Researcher: The target is a DUF6471 domain-containing protein from Alphaproteobacteria.

Target sequence: MVICLEVHLPVKSKLKASPPPKPEARKSLEINVEYEKRAKDLLRAMLKETENDYEALAEKLNAMGIEISARGLENKISRGGFSAAFLLQCREALNLPPLA

Starting binder: MSDAERIDMALFMIFVRYFERADDLRRGARSREAMLALFRDLERDADSLLRFIDRDAEAESEEERREIAELRRMLLRLRAGIRRIIRRLS

Predicted starting complex, target first:
């Protein structure tokens, strides 16, 4: 119920089972893909705004103790399956405000 | 899917919306009243997720309990940022 905000709750509240997707589950996957794309766009905009490329960001992340190569970073961003924590780490690495 | 995963997904979506709206605010892309309404929507969603964490979420392991606690801390920081923007726009 609480997760009903703007998050579509097609994912089962029962949690652990991984049955074949239901139609509602497929819509949930589509909204996840949309948010992944939007997150990729945000990260790319962050790089453009700070005048950094993937190599520079990877170097900064490594300086923070986050081990990732520039190619690994590019692959991670390209796939779009990164967490809120990763997005915040990237903002910190780029000296952007963590939360405005 | 676990409650930690549900919380993570919900928090991720709020973060995406937050940064998009923060960018709009910085660029002056919308009126003050439109921006205020958009950030009040985020506050409602953050509050609802926090209530789920505090009242309904169940950890199945000690590791999951720690994950949920970390997500809760991130959510509280996000909500504080949202509220700061709302105060500034009000």
């Amino acid at each position: 119920m609480v997760i009903c905000l703007e998050v579509h709750l097609p994912v089962k509240s029962k949690l652990k089972a991984s049955p074949p997707p239901k139609p509602e589950a497929r819509k949930s996957l589509e909204i996840n893909v949309e948010y992944e794309k939007r997150a990729k766009d945000l990260l790319r905009a962050m790089l453009k705004e700070t005048e950094n490329d993937y190599e520079a960001l990877a170097e900064k992340l490594n300086a923070m103790g986050i081990e990732i190569s520039a190619r690994g970073l590019e692959n991670k961003i390209s796939r779009g399956g990164f967490s809120a924590a990763f997005l915040l780490q990237c903002r910190e690495a780029l000296n952007l405000p963590p939360l405005a | 899917m676990s409650d930690a995963e549900r919380i993570d997904m919900a928090l991720f979506m709020i973060f995406v919306r937050y940064f998009e709206r923060a960018d709009d605010l910085r660029r002056g892309a919308r009126s003050r009243e439109a921006m205020l309404a958009l950030f009040r929507d985020l506050e409602r969603d953050a509050d609802s997720l926090l209530r789920f964490i505090d009242r309904d979420a169940e950890a199945e392991s000690e590791e999951e309990r720690r994950e949920i606690a970390e997500l809760r801390r991130m959510l509280l920081r996000l909500r504080a940022g949202i509220r700061r923007i709302i105060r500034r726009l009000s």

Modeller: All structures and binding outcomes here are computed predictions, not measurements.

Researcher: Is binding impaired by M1I/L49K?

Modeller: No, it's predicted to be preserved. Binder M1, in the N-terminal loop, only grazes target L15, and neither isoleucine there nor either residue at 49 in helix 2 keeps hold of the target. The binder repositions, but the starting design remains the current lead.

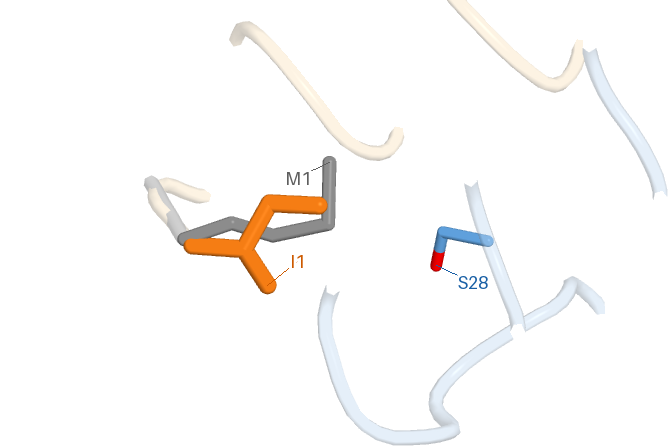
M1I near target S28, with the old binder overlaid on the new pose; in close-ups, old side chains are gray, new ones orange and target residues blue. Only one of the repeated predictions is pictured each time, with dashes for its possible hydrogen bonds; a bond that most other predictions lack is treated as absent in the text.

Researcher: Does R26A/D45L make the binder bind the target better?

Modeller: No, it's predicted to bind worse. Alanine removes the salt bridge from R26, in binder helix 1, to target E49. The new leucine in helix 2 meets target L5, while binder E20 leaves target L42. The lost charge pair may outweigh the added hydrophobic contact, though neither swap is isolated.

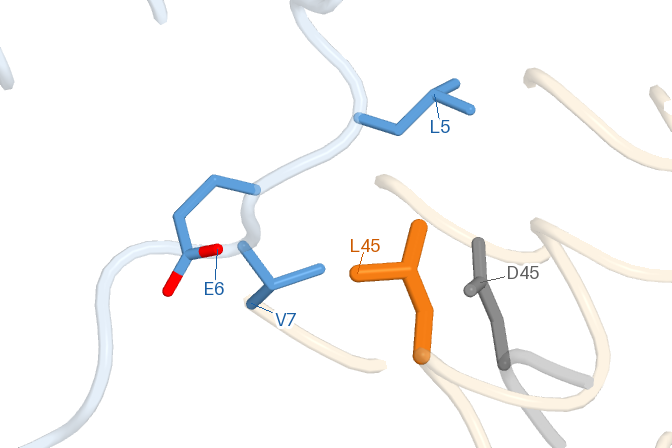
D45L with target L5, E6 and V7.

Researcher: Following F19V/R21Y, how does the binder compare with the current lead?

Modeller: Predicted binding is far worse, with no reliable placement on the target. In helix 1, F19 lies against target L42, L87, L88, R91, P98 and L99, whereas R21 has no lasting partner. Valine is probably too small to fill that largely hydrophobic patch.

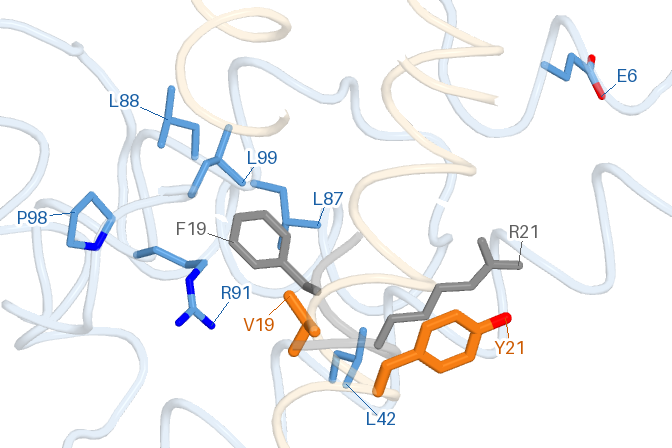
F19V/R21Y with target L42, L87, L88, R91, P98 and L99.

Researcher: Is binding impaired by D23V/D45A?

Modeller: Yes, in the prediction. D23 in helix 1 only brushes target L42, D45 has no stable partner, and neither replacement engages the target. The binder moves, but these contacts don't explain the decline.

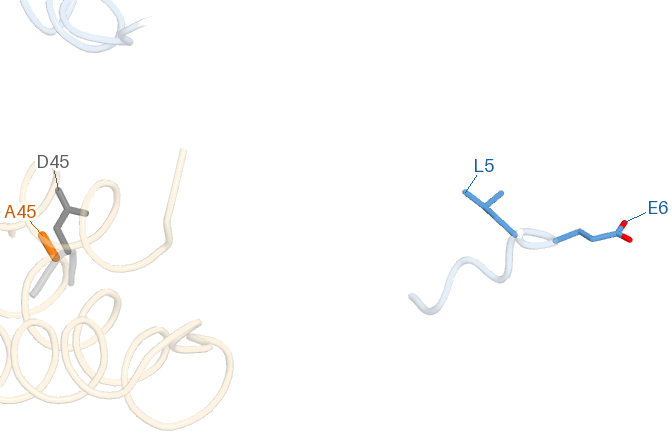
D45A with target L5 and E6.

Researcher: Does D3M/A10I improve binding?

Modeller: No, predicted binding stays about the same. Both sit in helix 1. Position 3 stays off the target, while isoleucine at 10 reaches target L5 as the binder resettles. That extra hydrophobic contact brings no evident benefit, so the lead stands.

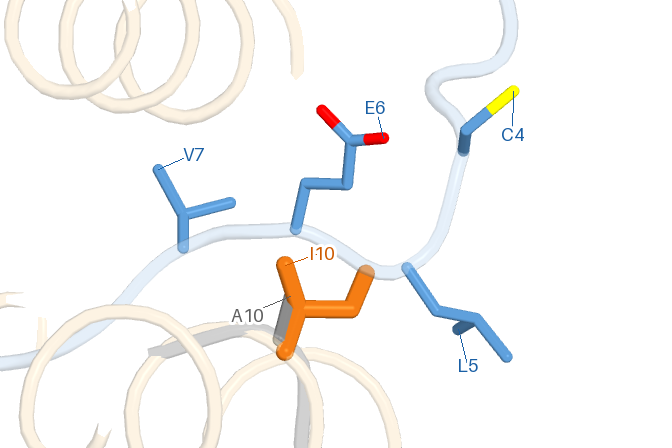
A10I with target C4, L5, E6 and V7, the old binder overlaid on the new pose.

Researcher: How does M9R/M13Q compare with the current lead?

Modeller: It's predicted to bind better, and becomes the current lead. In helix 1, M9 rests against target N32, whereas arginine hydrogen-bonds to the backbone of target F82. Glutamine at 13 keeps methionine's contact with target Y35 but gives up I31.

As the binder shifts, its D8 meets target S83 and hydrogen-bonds to the A84 backbone, and its F12 reaches target E36, although its F19 leaves target L88. Polar groups may suit the backbone available along this edge, but the two swaps share the credit.

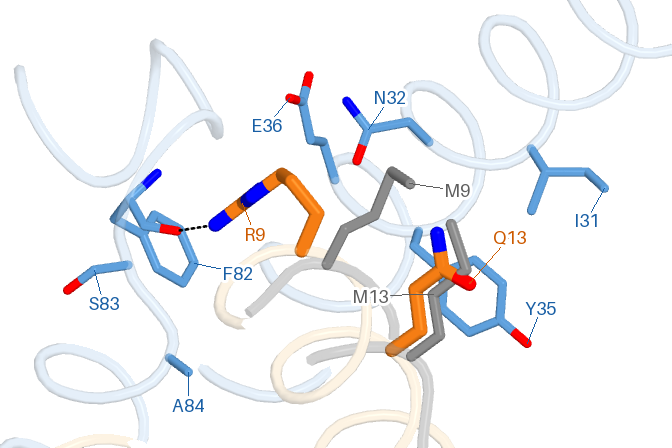
M9R/M13Q with target I31, N32, Y35, E36, F82, S83 and A84.

Researcher: Is binding impaired by V16F/E20S?

Modeller: Yes, severely in the prediction, which finds no dependable complex. Binder V16 nestles against target Y35, A39 and L42, and one helical turn along, E20 forms a salt bridge with target R38. Phenylalanine may crowd the first site, while serine cannot supply the charge at the second.

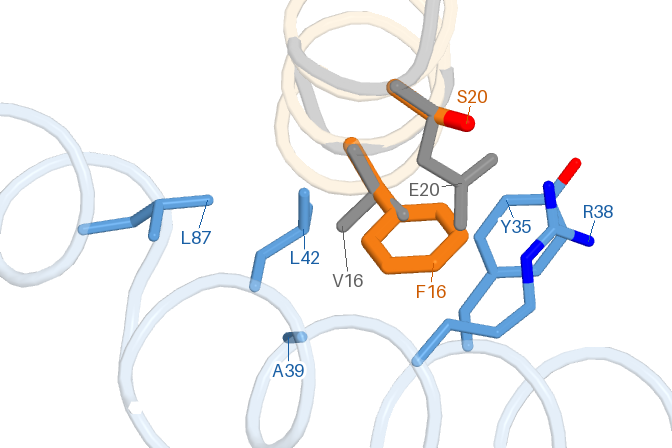
V16F/E20S overlaid on the earlier design's pose, with target Y35, R38, A39, L42 and L87.

Researcher: Does D8E/R84F make it bind better?

Modeller: No, computed binding is about level, so the lead stays. The longer glutamate only skims target S83 and A84, losing aspartate's backbone hydrogen bond. In helix 3, phenylalanine drops R84's faint contact with target L99. Binder F19 regains target L88, which may offset these losses, but the D8 bond looks dispensable.

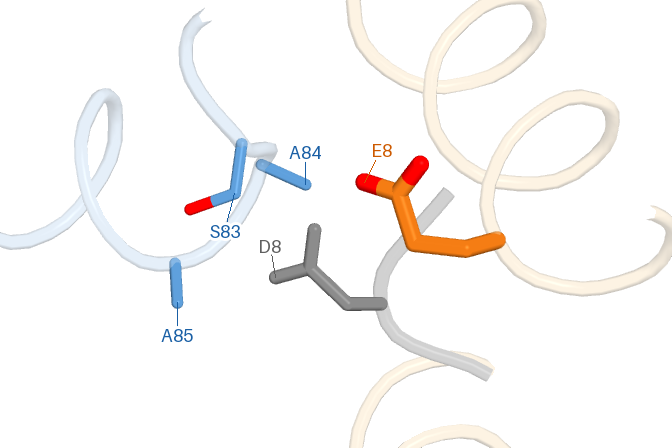
D8E with target S83, A84 and A85.

Researcher: Following F12P/Y18Q, where does the binder stand?

Modeller: Far below the current lead in predicted binding, with no trustworthy arrangement. Binder F12 touches target Y35, E36, A39, F82 and A84, while binder Y18 leans on target L99 and hydrogen-bonds to the backbone of L99 and A100. Both rings go, and proline, lacking a backbone NH, probably distorts helix 1.

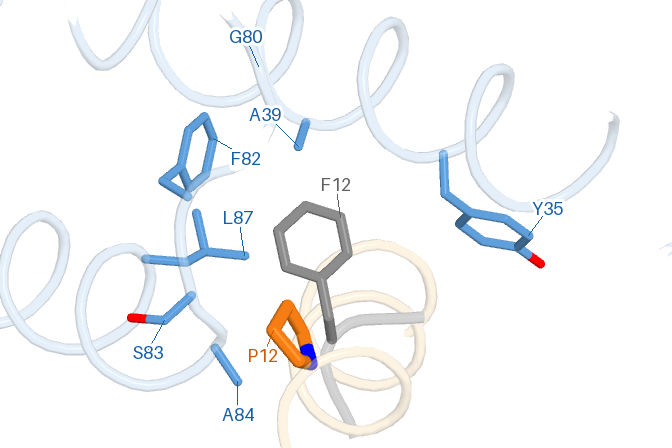
F12P overlaid on the earlier design's pose, with target Y35, A39, F82, S83, A84 and L87.

Researcher: Is binding impaired by L11D/D23R?

Modeller: Yes, predicted binding falls sharply, and the binder has no convincing placement. Its L11 covers target A84, so aspartate would put a charge against a nonpolar surface. Arginine also reverses the charge at 23, which only brushes target L42. Either helix 1 swap could be responsible.

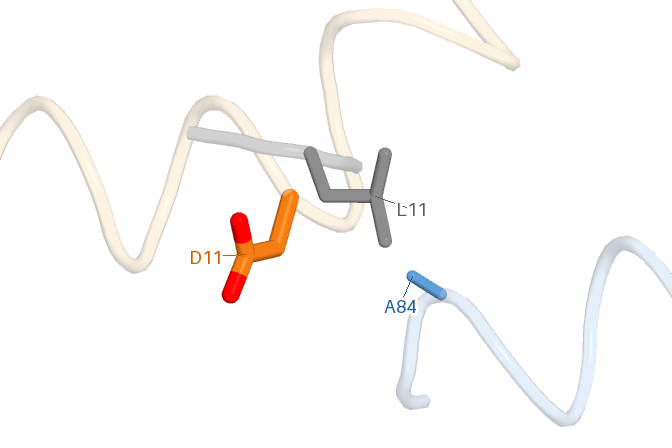
L11D overlaid on the earlier design's pose, with target A84.

Researcher: Does Q13M/V16W strengthen binding?

Modeller: No, it's predicted to bind far worse. Methionine, the starting residue at 13, still touches target Y35. Tryptophan at 16 leaves target Y35 and A39 and lies against R38 and L42. The binder moves, its F19 loses target L42, and its E20 bridge to target R38 breaks. Together with the V16F mutant, this suggests little room for a ring at 16.

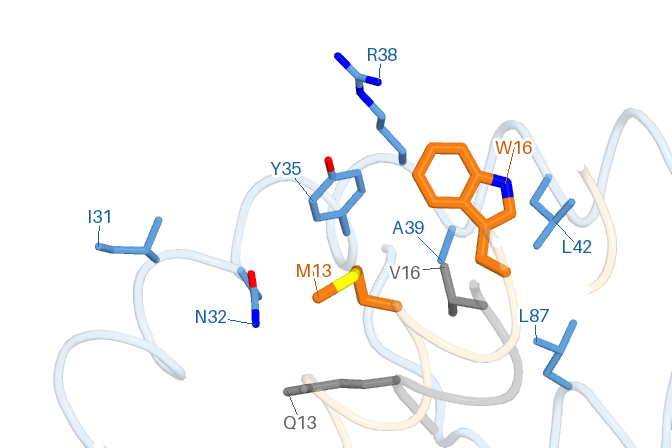
Q13M/V16W with target I31, N32, Y35, R38, A39, L42 and L87.

Researcher: How does M1Q/R30G compare with the current lead?

Modeller: It's predicted to bind better, and takes over as the lead. Both are loop positions with no persistent target contact before or after, so any effect is presumably indirect. The binder resettles with new salt bridges from its D23 to target R91 and its R27 to target E49. Binder F12 gains target L87, while binder V16 and E20 leave target L42. Glycine's flexibility might ease the loop after helix 1, but it isn't tested alone.

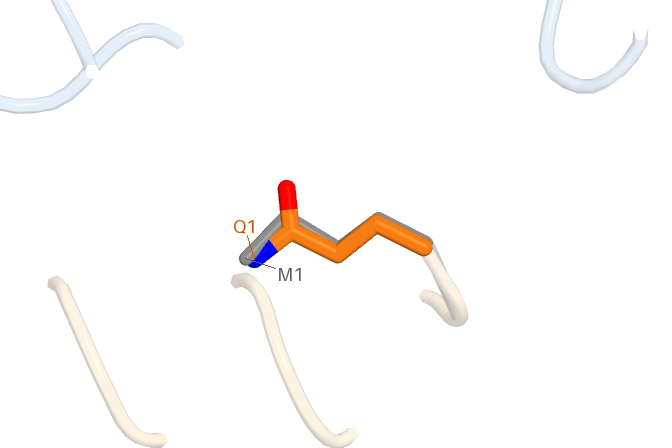
M1Q with the old binder overlaid on the new pose, and no target residue near enough to draw.

Researcher: Is binding impaired by D23S/G81A?

Modeller: Yes, it's predicted to weaken. Serine removes the salt bridge from binder D23 to target R91, along with a like-charge approach to target E49. Binder R26 also loses its bridge to E49. Alanine at 81 in helix 3 makes firmer contact with target L99, but that apparently cannot make up for the disturbed charge network.

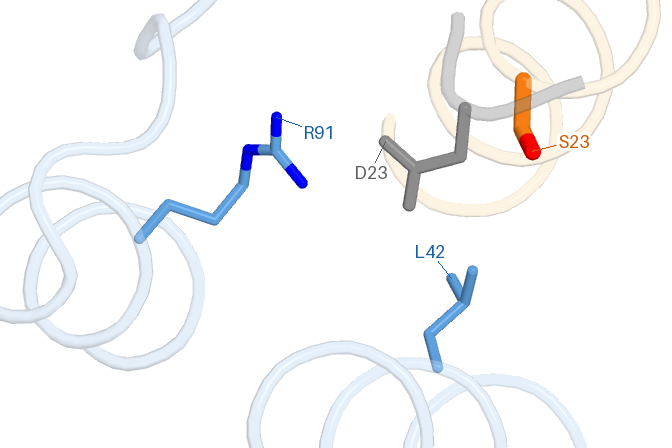
D23S with target L42 and R91.

Researcher: Does F12V/S48A make it bind better?

Modeller: No, predicted binding is about the same, and the lead is unchanged. Valine touches only target S83 and A84, giving up most of the ring's reach, while position 48 in helix 2 stays clear. The binder's R9 backbone bond and its D23 and R27 bridges go, but its F15, F19 and M74 gain target L87, L88 and A84, respectively. Repacking may compensate, which suggests the F12P/Y18Q result involves more than losing the ring at 12.

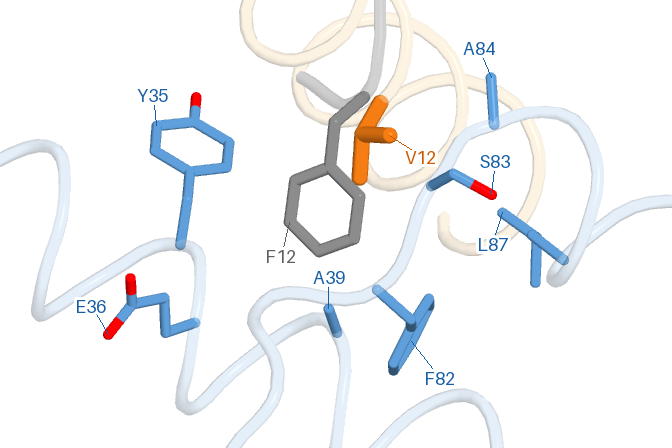
F12V with target Y35, E36, A39, F82, S83, A84 and L87.

Researcher: Following D3T/R17H, how does the binder compare?

Modeller: Its predicted binding is far worse than the lead's. Position 3 remains away from the target. Binder R17 lies against target Y35, whereas the shorter histidine only grazes target M1, Y35 and R38. Binder R21 ends up near the similarly charged target R38, and binder F12 loses target L87. Arginine's long side chain probably suits the tyrosine ring better, though the threonine may contribute.

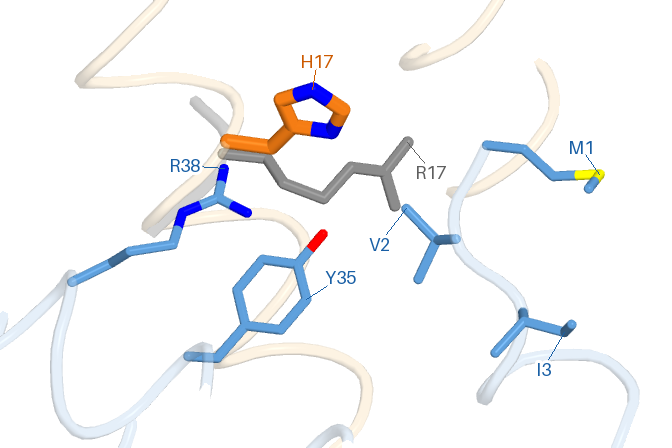
R17H with target M1, V2, I3, Y35 and R38.

Researcher: Is binding impaired by A10V/R26M?

Modeller: Yes, according to the prediction. Valine loses A10's faint touch on target V7. Methionine removes R26's like-charge approach to target R91, but also its salt bridge to target E49, and the bridge from binder D23 to R91 disappears too. Since an earlier mutant tolerates isoleucine at 10, the missing charge at 26 is the likelier cause.

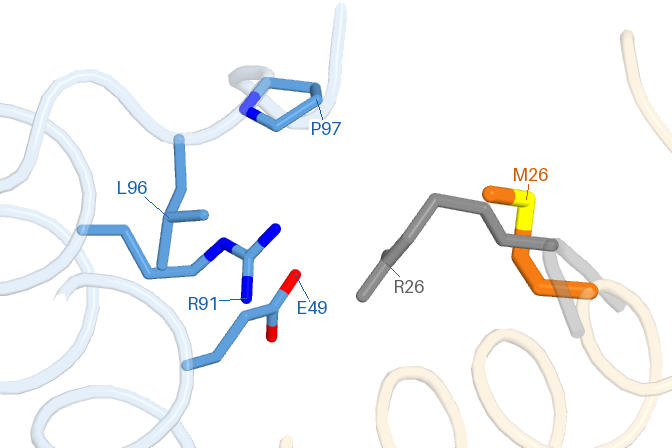
R26M with target E49, R91, L96 and P97.

Researcher: Does D3M/F52I improve binding?

Modeller: No, it's predicted to stay about the same, so neither swap is kept. Methionine at 3 again finds no partner. In helix 2, F52 grazes target L9 and isoleucine grazes target I3 instead, so both positions look peripheral.

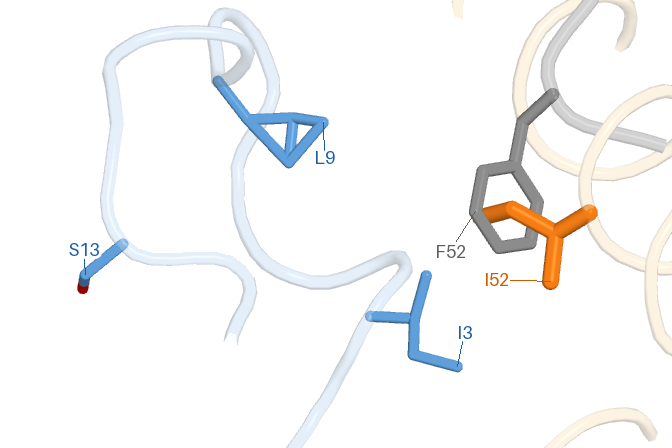
F52I with target I3, L9 and S13.

Researcher: Following E60R/L78M, how does the binder compare with the current lead?

Modeller: It's predicted to bind comparably, and the lead stays. The charge reversal at loop position 60 lies off the interface. Methionine in helix 3 drops L78's contact with target L99, and binder F15 loses that partner too, so these contacts appear expendable here.

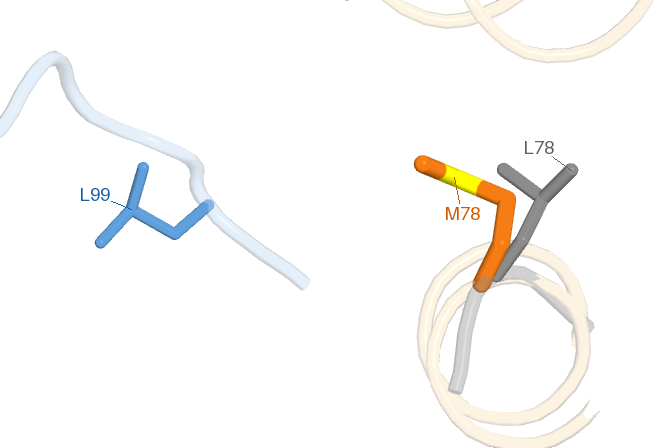
L78M with target L99.

Researcher: Which design is best overall?

Modeller: The one carrying M1Q/M9R/M13Q/R30G, predicted to bind far better than the start, with a confidently modelled interface.

Final binder: QSDAERIDRALFQIFVRYFERADDLRRGAGSREAMLALFRDLERDADSLLRFIDRDAEAESEEERREIAELRRMLLRLRAGIRRIIRRLS

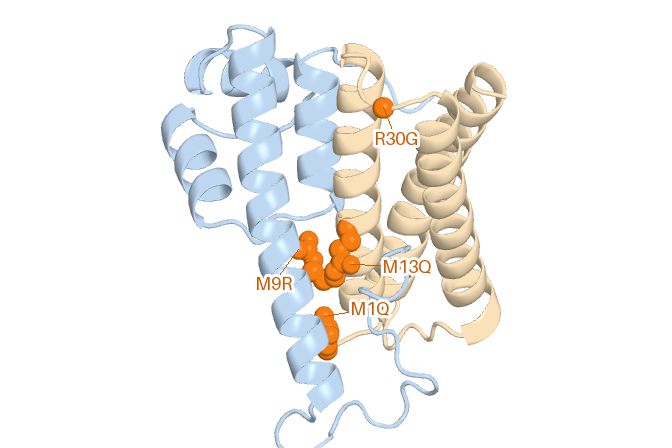
The final complex, with the target pale blue, the binder pale orange and side chains that differ from the start as orange spheres.

Researcher: What does this target want from a binder?

Modeller: The predictions favor an interface carried by helix 1, though paired swaps make each position's role an inference. Its hydrophobic center has a large aromatic at 19 against target L42, L87, R91 and L99, a compact valine at 16 against target Y35 and A39, and leucine at 11 over target A84. Binder F15, Y18 and helix 3 add contacts around target L88 and L99, while position 12 can accept valine.

Around that center, they favor polar and charged partners: binder R9 for target E36 and the F82 backbone, binder Q13 and R17 along target Y35, acids at 20 and 23 for target R38 and R91, and arginines at 26 and 27 for target E49.

They argue against shrinking 19, placing a ring at 16, shortening 17, putting proline in helix 1 or a charge at 11, and removing the charges at 20, 23 or 26. Extra hydrophobic side chains at the periphery bring no predicted gain.